# Antibody Fv variants against a Pseudomonadota antibiotic biosynthesis monooxygenase

Target, antibiotic biosynthesis monooxygenase (residues unprefixed): MLVEQSLLMVKPGMEEAFETAMQDDGLPLLRGLVGVQAVRFGRGVEHPDKFILLIEWASMDDHVAFTTTPQFAEFRRLLAPYTAGGSMEHFRMQ

Starting Fv (heavy chain H: and light chain L:, each numbered sequentially): VH: EVQLVESGGGLVQPGGSLRLSCAASGFKISYYNMNWVRQAPGKGLEWVGQIELKAAGGTTHYAESVKGRFTISRDDSKNSLYLQMNSLKTEDTAVYYCARDDHRFDAMDYWGQGTTVTVSS VL: DIVMTQTPLSLSVTPGQPASISCKSSQSLDDPDESAFVNWVLQKPGQSPQRLIYEDSSGLSGVPDRFSGSGSGTDFTLKISRVEAEDVGVYYCMQSLLPRTFGQGTKLEIK

Here is the predicted structure of the unmutated complex.
Amino acid sequence: MLVEQSLLMVKPGMEEAFETAMQDDGLPLLRGLVGVQAVRFGRGVEHPDKFILLIEWASMDDHVAFTTTPQFAEFRRLLAPYTAGGSMEHFRMQ
Amino acid sequence: EVQLVESGGGLVQPGGSLRLSCAASGFKISYYNMNWVRQAPGKGLEWVGQIELKAAGGTTHYAESVKGRFTISRDDSKNSLYLQMNSLKTEDTAVYYCARDDHRFDAMDYWGQGTTVTVSS
Amino acid sequence: DIVMTQTPLSLSVTPGQPASISCKSSQSLDDPDESAFVNWVLQKPGQSPQRLIYEDSSGLSGVPDRFSGSGSGTDFTLKISRVEAEDVGVYYCMQSLLPRTFGQGTKLEIK
Repeated sequence: MLVEQSLLMVKPGMEEAFETAMQDDGLPLLRGLVGVQAVRFGRGVEHPDKFILLIEWASMDDHVAFTTTPQFAEFRRLLAPYTAGGSMEHFRMQ
Repeated sequence: EVQLVESGGGLVQPGGSLRLSCAASGFKISYYNMNWVRQAPGKGLEWVGQIELKAAGGTTHYAESVKGRFTISRDDSKNSLYLQMNSLKTEDTAVYYCARDDHRFDAMDYWGQGTTVTVSS
Repeated sequence: DIVMTQTPLSLSVTPGQPASISCKSSQSLDDPDESAFVNWVLQKPGQSPQRLIYEDSSGLSGVPDRFSGSGSGTDFTLKISRVEAEDVGVYYCMQSLLPRTFGQGTKLEIK
């Protein structure tokens, strides 16, 4: 099982708007992708401007295919107004 | 562990050519856009160019300072990235790094140790 | 080419005190049709550049909570709430549009 873990740093004062945009648009987009098996999204407790996105991919090939699609460009456009930075990496789960 | 190891640097005269290699381990280079970045002695970082993953078209992009002289290529079967440098100038003297893009923020998330190119007469 | 201008170019900070590094782009990076990101790279003395690396309490990779990035349009800031000895080095901002460009760097020293 391949899990993508993304940390998302949100611009000051935009946290609630970001959370709503993700719930209304971002999460439905991700959940409809080929090879996506689960999506979890959370807000930081110690740092409420920090969010986590966990995506279970059927394979790395499915994740890479997503990065070449118009949906990927749309997802990046959705993130850009709200985010000040972040990180992303993949884990193979036992 | 993700690792990138550059090689092929050396001393070359102006007008000469040199080919740099970047060997990747701990990940498949075929999944990533890859960059070359250089740093002249005592200077800051300068982006040299990028090659996109083949599934995205394998397109190359270059800084204006090297366009037409440098060629980036990849060999996904050898998990390797290359920089062919032709018509070298003294201002090309630098440490050359390869670096991997992440899939979200276009951040260069892993860098190699660098290989030194010296262009002098 | 988009020019990234960093200020200050050099910063000397007492351990435990805050630090702030500014990066200004020559044009707005808020284009809704092109996703532009500003990323920060650290080069510690005698080392290769690296993404800003941290360890968080959850065990997941990310930027240390001492570091925060902000900004939009042309003005971007990296703040360090408490500078530690391990934070010394040269910090570069980078904008992600092609051709990619770095700021000239900010050297952070402990005093």

All structures and binding effects described here are computed, and none has been measured.

## H:D106E and L:V38I

Together, H:D106E and L:V38I score below the starting template. H:D106 in CDR-H3 forms a salt bridge with target R76, while L:V38 in CDR-L1 has no stable contact. The design cannot be placed reliably on the target. Glutamate keeps the charge but may be too long for the bridge, although neither change is tested alone.

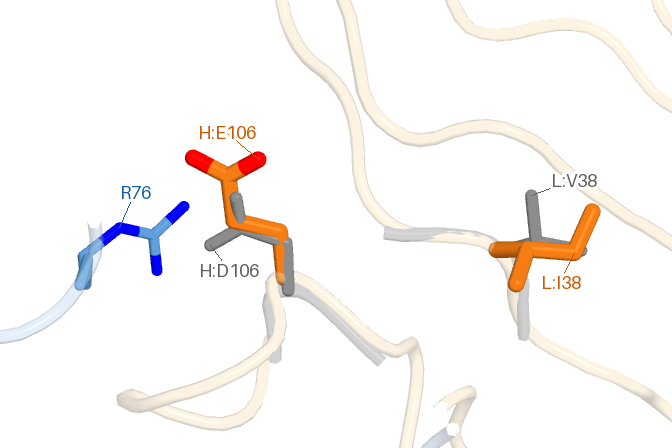
H:D106E and L:V38I overlaid on the template pose with R76, showing old side chains in gray, new ones in orange and the target in blue. These views use one predicted model apiece and draw its polar contacts as dashes; the discussion ignores those that don't recur across predictions.

## H:F105S and L:S61K

Predicted affinity decreases with H:F105S and L:S61K. H:F105 in CDR-H3 rests against L8 and G85, whereas L:S61 in CDR-L2 only grazes L7 and S87. No dependable binding mode emerges. Losing the ring is a plausible cause, but the lysine may contribute.

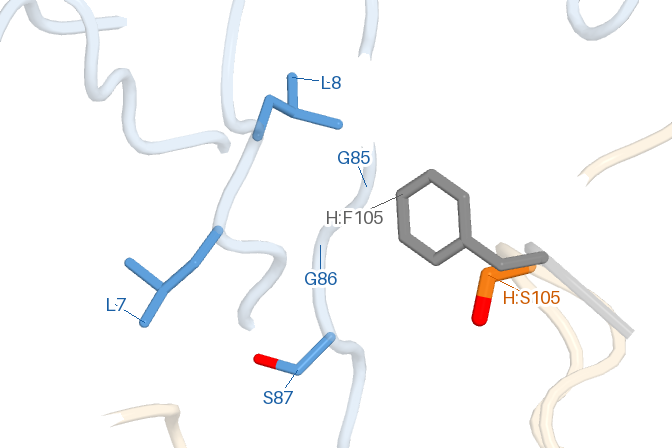
H:F105S overlaid on the template pose near L7, L8 and G85–S87.

## H:R104T and H:F105Y

The pair H:R104T and H:F105Y is predicted to be deleterious. H:R104 in CDR-H3 hydrogen-bonds to S6 and, through a backbone contact, to R76. The new contacts are uncertain. Threonine may reach too little of the target, or the tyrosine hydroxyl may fit poorly near L8.

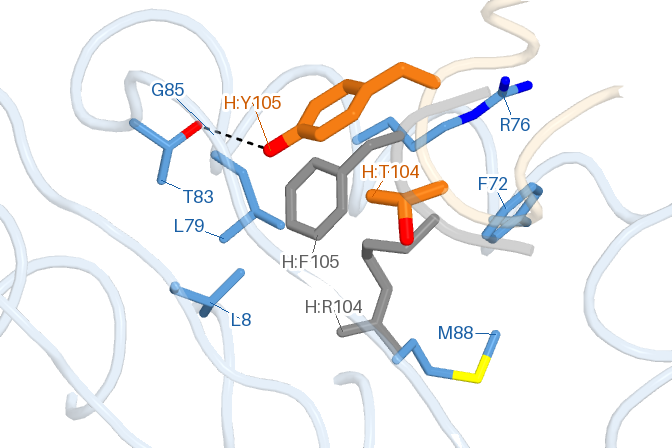
H:R104T and H:F105Y with L8, F72, R76, L79, G85 and M88.

## L:F37Y and L:L60I

Combining L:F37Y with L:L60I is predicted to be neutral, so the template stays. The ring at L:37 in CDR-L1 trades R76 for G85, and H:R104 gains contact with M88. L:60 in CDR-L2 has no lasting contact with either side chain. The gains and the loss may roughly cancel.

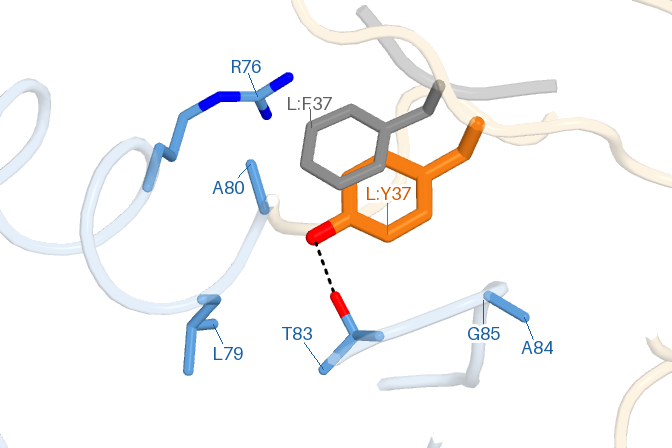
L:F37Y with R76, A80 and T83–G85.

## H:Y31I

The H:Y31I design is predicted to bind more weakly. H:Y31 in CDR-H1 lies against M60 and V64 and hydrogen-bonds to D61. Isoleucine offers neither a broad ring nor a polar group to this helical patch, which may explain why the design has no well-defined pose.

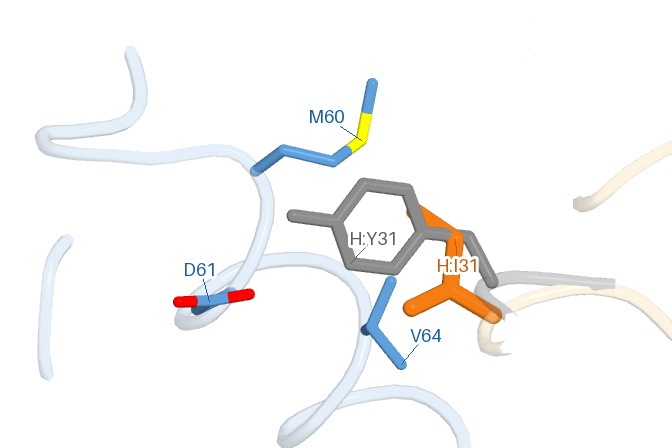
H:Y31I overlaid on the template pose beside M60, D61 and V64.

## H:F105M

H:F105M is predicted to be harmful. Its placement is unreliable, so it is unclear what replaces the contacts with L8 and G85. Methionine is also nonpolar, suggesting that shape matters: glycine leaves the target strand's backbone exposed, and a flat ring can cover it closely.

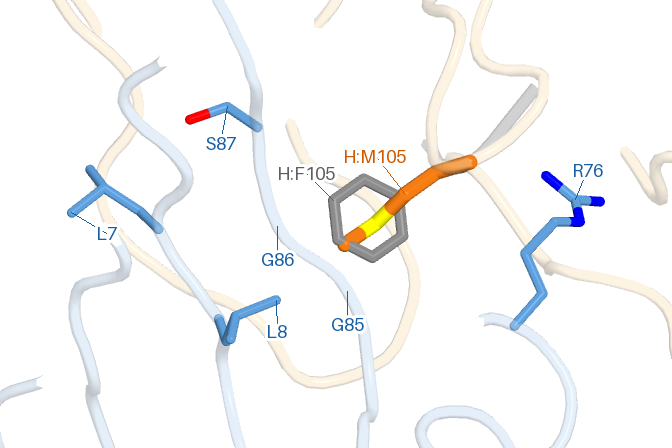
H:F105M overlaid on the template pose near L8, R76 and G85–S87.

## L:S35P

Predicted affinity increases greatly with L:S35P, and this design becomes the template. The CDR-L1 serine contacts R76, while proline contacts R77. Proline may stiffen the loop or present a better nonpolar surface to the arginine's aliphatic stem.

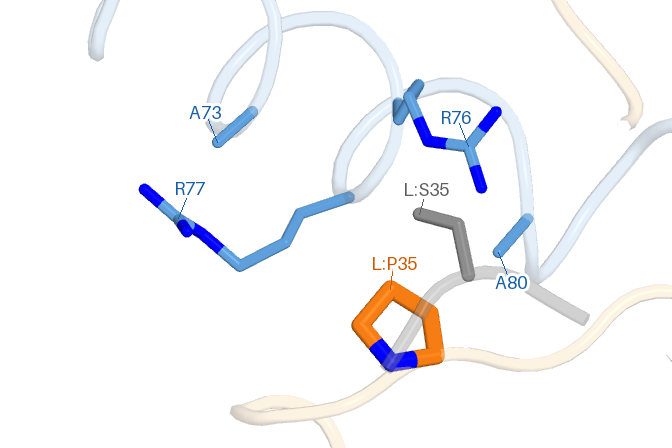
L:S35P with A73, R76, R77 and A80.

## H:R104L and L:P35V

H:R104L with L:P35V scores far above the template, and both changes are carried forward. H:104 gives up a salt bridge with E4 and its hydrogen bond to S6. Leucine keeps F75, L79, M88 and the backbone bond to R76, and adds F72. L:V35 spans both R76 and R77, while H:F105 loses contact with L79 and T83.

Leucine plausibly suits this largely hydrophobic pocket because it avoids the cost of burying a charge. Its contribution cannot be separated from that of the valine.

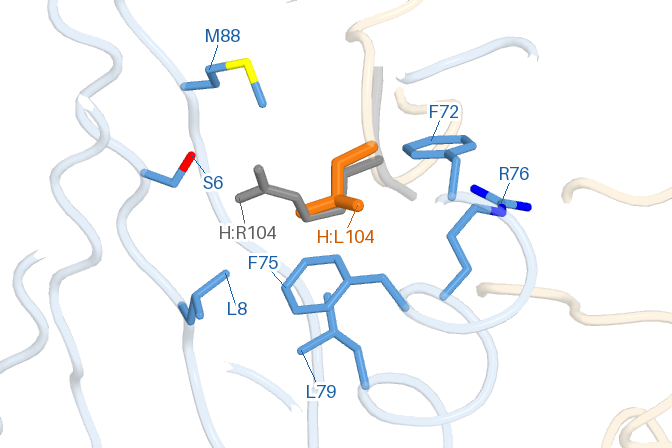
H:R104L with S6, F72, F75, R76, L79 and M88.

## H:A56L and H:F105I

With H:A56L and H:F105I, the Fv is predicted to bind much more weakly. H:A56 in CDR-H2 only skims T68, while H:F105 covers L8, G85 and G86. The design yields no trustworthy pose. Branched isoleucine may fit the flat strand surface badly, and leucine could also crowd the interface edge.

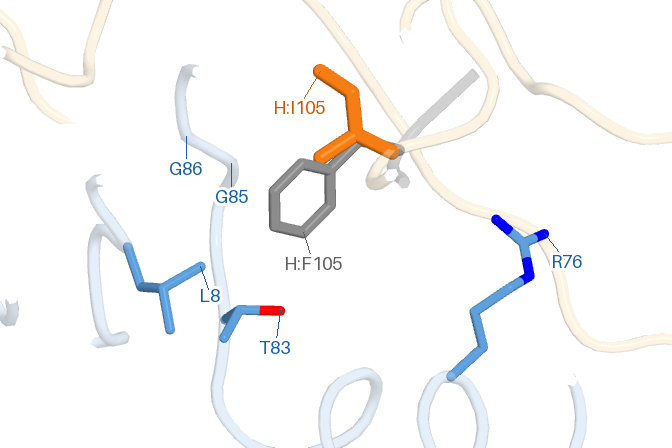
H:F105I overlaid on the template pose near L8, G85 and G86.

## H:L53K and L:F37I

H:L53K and L:F37I are predicted to be harmless together, but are not retained. In CDR-H2, H:L53 has marginal contact with V64 and T67, and lysine forms a hydrogen bond to T67. Meanwhile, L:I37 loses most of the ring's packing against R76 and A80. These effects may offset each other, or both may be small.

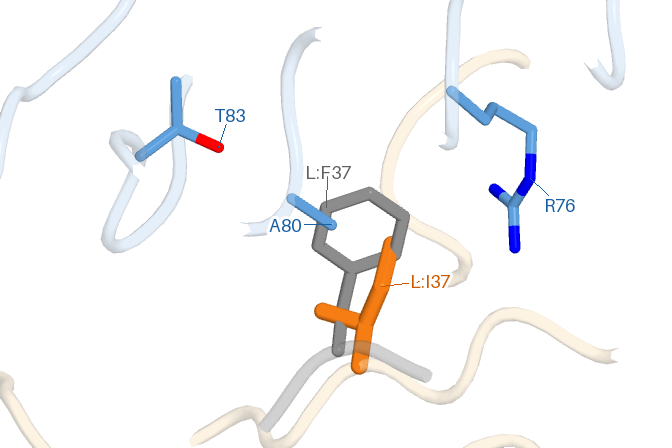
L:F37I with R76, A80 and T83.

## H:F105Y and L:F37V

The combination of H:F105Y and L:F37V is predicted to be strongly deleterious. H:Y105 keeps the phenylalanine's contacts, adds S87 and hydrogen-bonds to the L7 backbone. L:V37 loses A80 and scarcely reaches R76, and the backbone hydrogen bond between L:G71 and K11 disappears. The contacts do not readily explain so large a drop, though burying the hydroxyl may cost more than its bond returns.

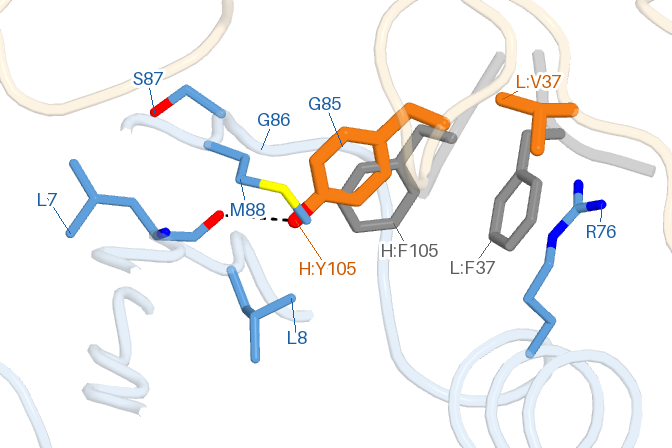
H:F105Y and L:F37V with L7, L8, R76 and G85–M88.

## H:Y32H and L:V35F

Predicted affinity decreases sharply with H:Y32H and L:V35F. H:32 in CDR-H1 loses its faint contacts with target M60 and H90, while L:F35 retains R76 and R77 and adds A80. The cause is not evident from these contacts, but phenylalanine may be too bulky against the helix.

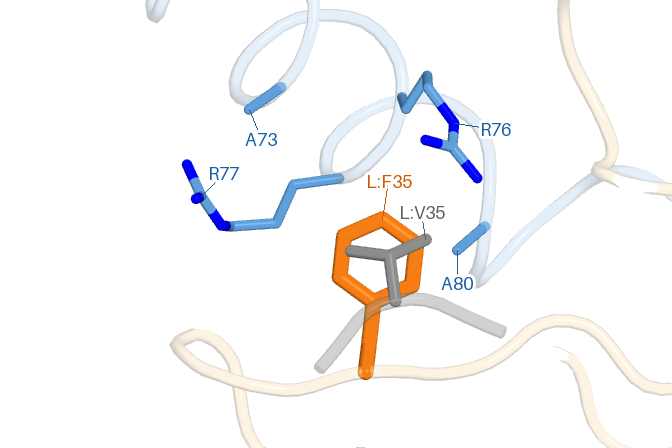
L:V35F with A73, R76, R77 and A80.

## H:F105W

H:F105W scores level with the template, which is kept. Tryptophan preserves the contacts with L8, G85 and G86 and extends to S87. The strand surface appears to accept a larger flat ring without rewarding it.

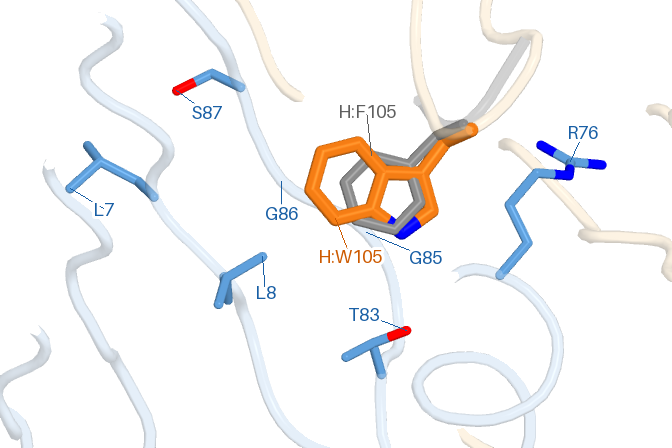
H:F105W with L7, L8 and G85–S87.

## H:F105L and H:D106F

The design carrying H:F105L and H:D106F scores far below the template. It removes both the ring over L8, G85 and G86 and the charge that pairs with R76, and its bound position is unresolved. Either loss could account for the drop.

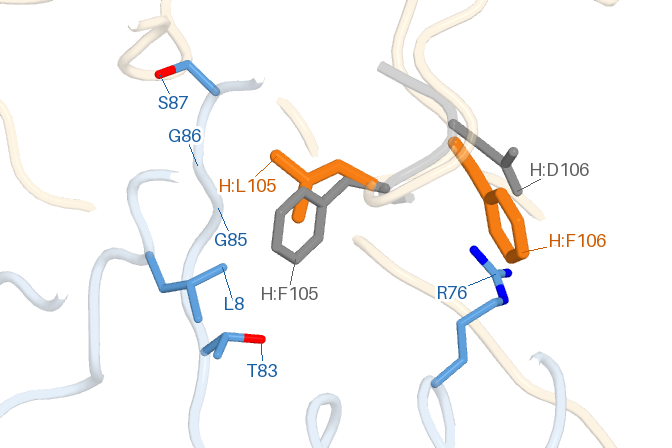
H:F105L and H:D106F overlaid on the template pose near L8, R76 and G85–S87.

## H:L53S and L:F37Y

H:L53S with L:F37Y is predicted to be helpful, and both enter the template. H:S53 drops the marginal contacts with V64 and T67. L:Y37 leaves R76 and A80 to lie along T83, A84 and G85, hydrogen-bonding to T83. L:V35 picks up A80, while L:G71 loses its backbone bond to K11.

The earlier design containing L:F37Y is neutral and lacks the T83 bond. Any benefit from tyrosine may therefore depend on its neighbours, and H:L53S may also contribute.

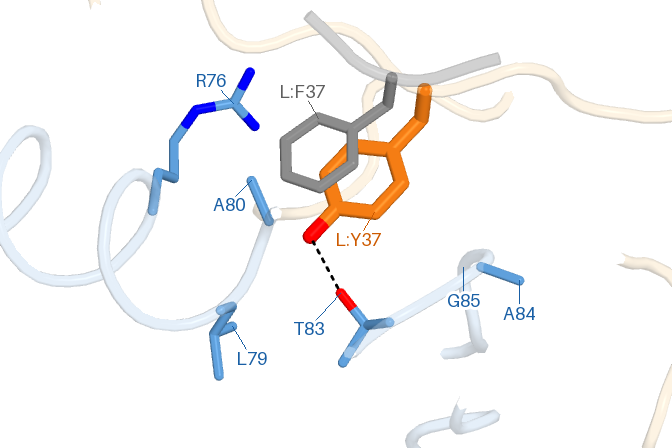
L:F37Y with R76, A80 and T83–G85.

## H:Y31W and H:A56V

Introducing H:Y31W and H:A56V is predicted to be harmful. H:W31 keeps M60, V64 and a hydrogen bond to D61, but no longer packs against D61. H:V56, like alanine, only brushes T68. These small differences leave the cause uncertain.

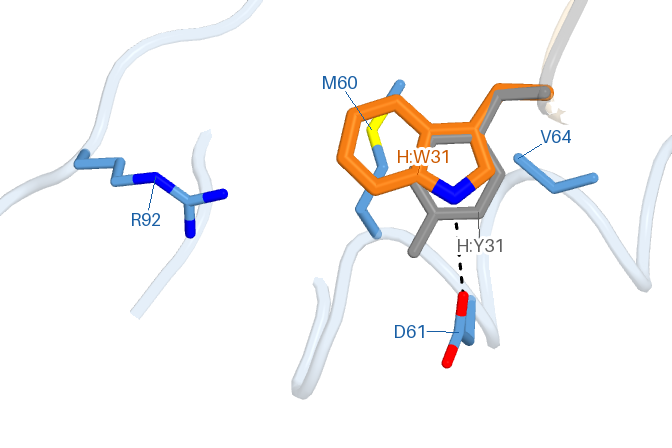
H:Y31W with M60, D61, V64 and R92.

## H:L104I and L:Y37Q

A large decrease in predicted affinity follows H:L104I and L:Y37Q. H:I104 retains only M88, losing F72, F75, L79 and the backbone bond to R76. Branching near the backbone may keep isoleucine from entering the pocket fully. L:Q37 leaves T83–G85 for a glancing contact with R76, and L:V35 loses its own backbone bond to R76, so both changes may share the cost.

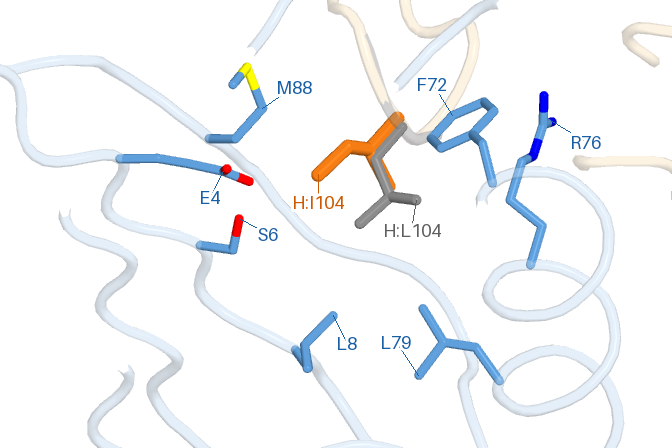
H:L104I with F72, R76, L79 and M88.

## Final design and target preferences

The best design carries H:L53S, H:R104L, L:S35V and L:F37Y, and is predicted to bind much more tightly than the starting Fv.

Final sequence: VH: EVQLVESGGGLVQPGGSLRLSCAASGFKISYYNMNWVRQAPGKGLEWVGQIESKAAGGTTHYAESVKGRFTISRDDSKNSLYLQMNSLKTEDTAVYYCARDDHLFDAMDYWGQGTTVTVSS VL: DIVMTQTPLSLSVTPGQPASISCKSSQSLDDPDEVAYVNWVLQKPGQSPQRLIYEDSSGLSGVPDRFSGSGSGTDFTLKISRVEAEDVGVYYCMQSLLPRTFGQGTKLEIK

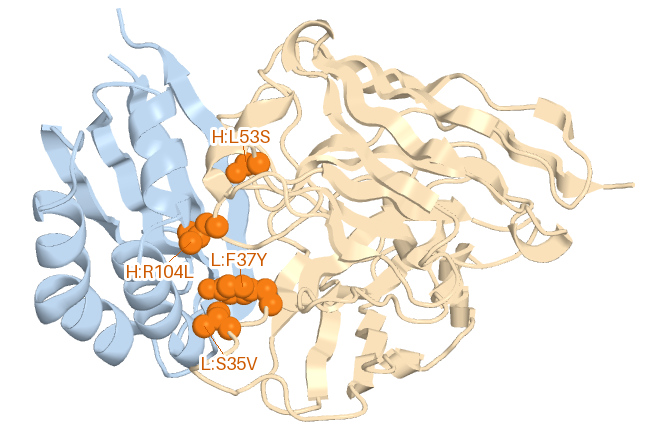
The final complex, with the target in pale blue, the binder in pale orange and side chains that differ from the start as orange spheres.

The predictions favor an interface centred on CDR-H3. In the best design, leucine at H:104 fills the pocket of F72, F75, L79 and M88, aspartate at H:106 pairs with R76, and the unvaried H:H103 hydrogen-bonds to target H63. H:105 is best served by phenylalanine or tryptophan over L8, G85 and G86.

Around this core, they favor tyrosine at H:31 against M60, D61 and V64, and a compact nonpolar residue, valine or proline, at L:35 beside R77. With the other final residues in place, tyrosine at L:37 suits the T83–G85 strand.

Single changes argue against methionine at H:105 and isoleucine at H:31. Paired changes, which are less conclusive, argue against threonine or isoleucine at H:104, serine, tyrosine or branched aliphatic residues at H:105, replacing H:D106, and a bulky ring at L:35. Added contacts alone do not reliably raise predicted affinity, and the shape of each side chain appears to matter more.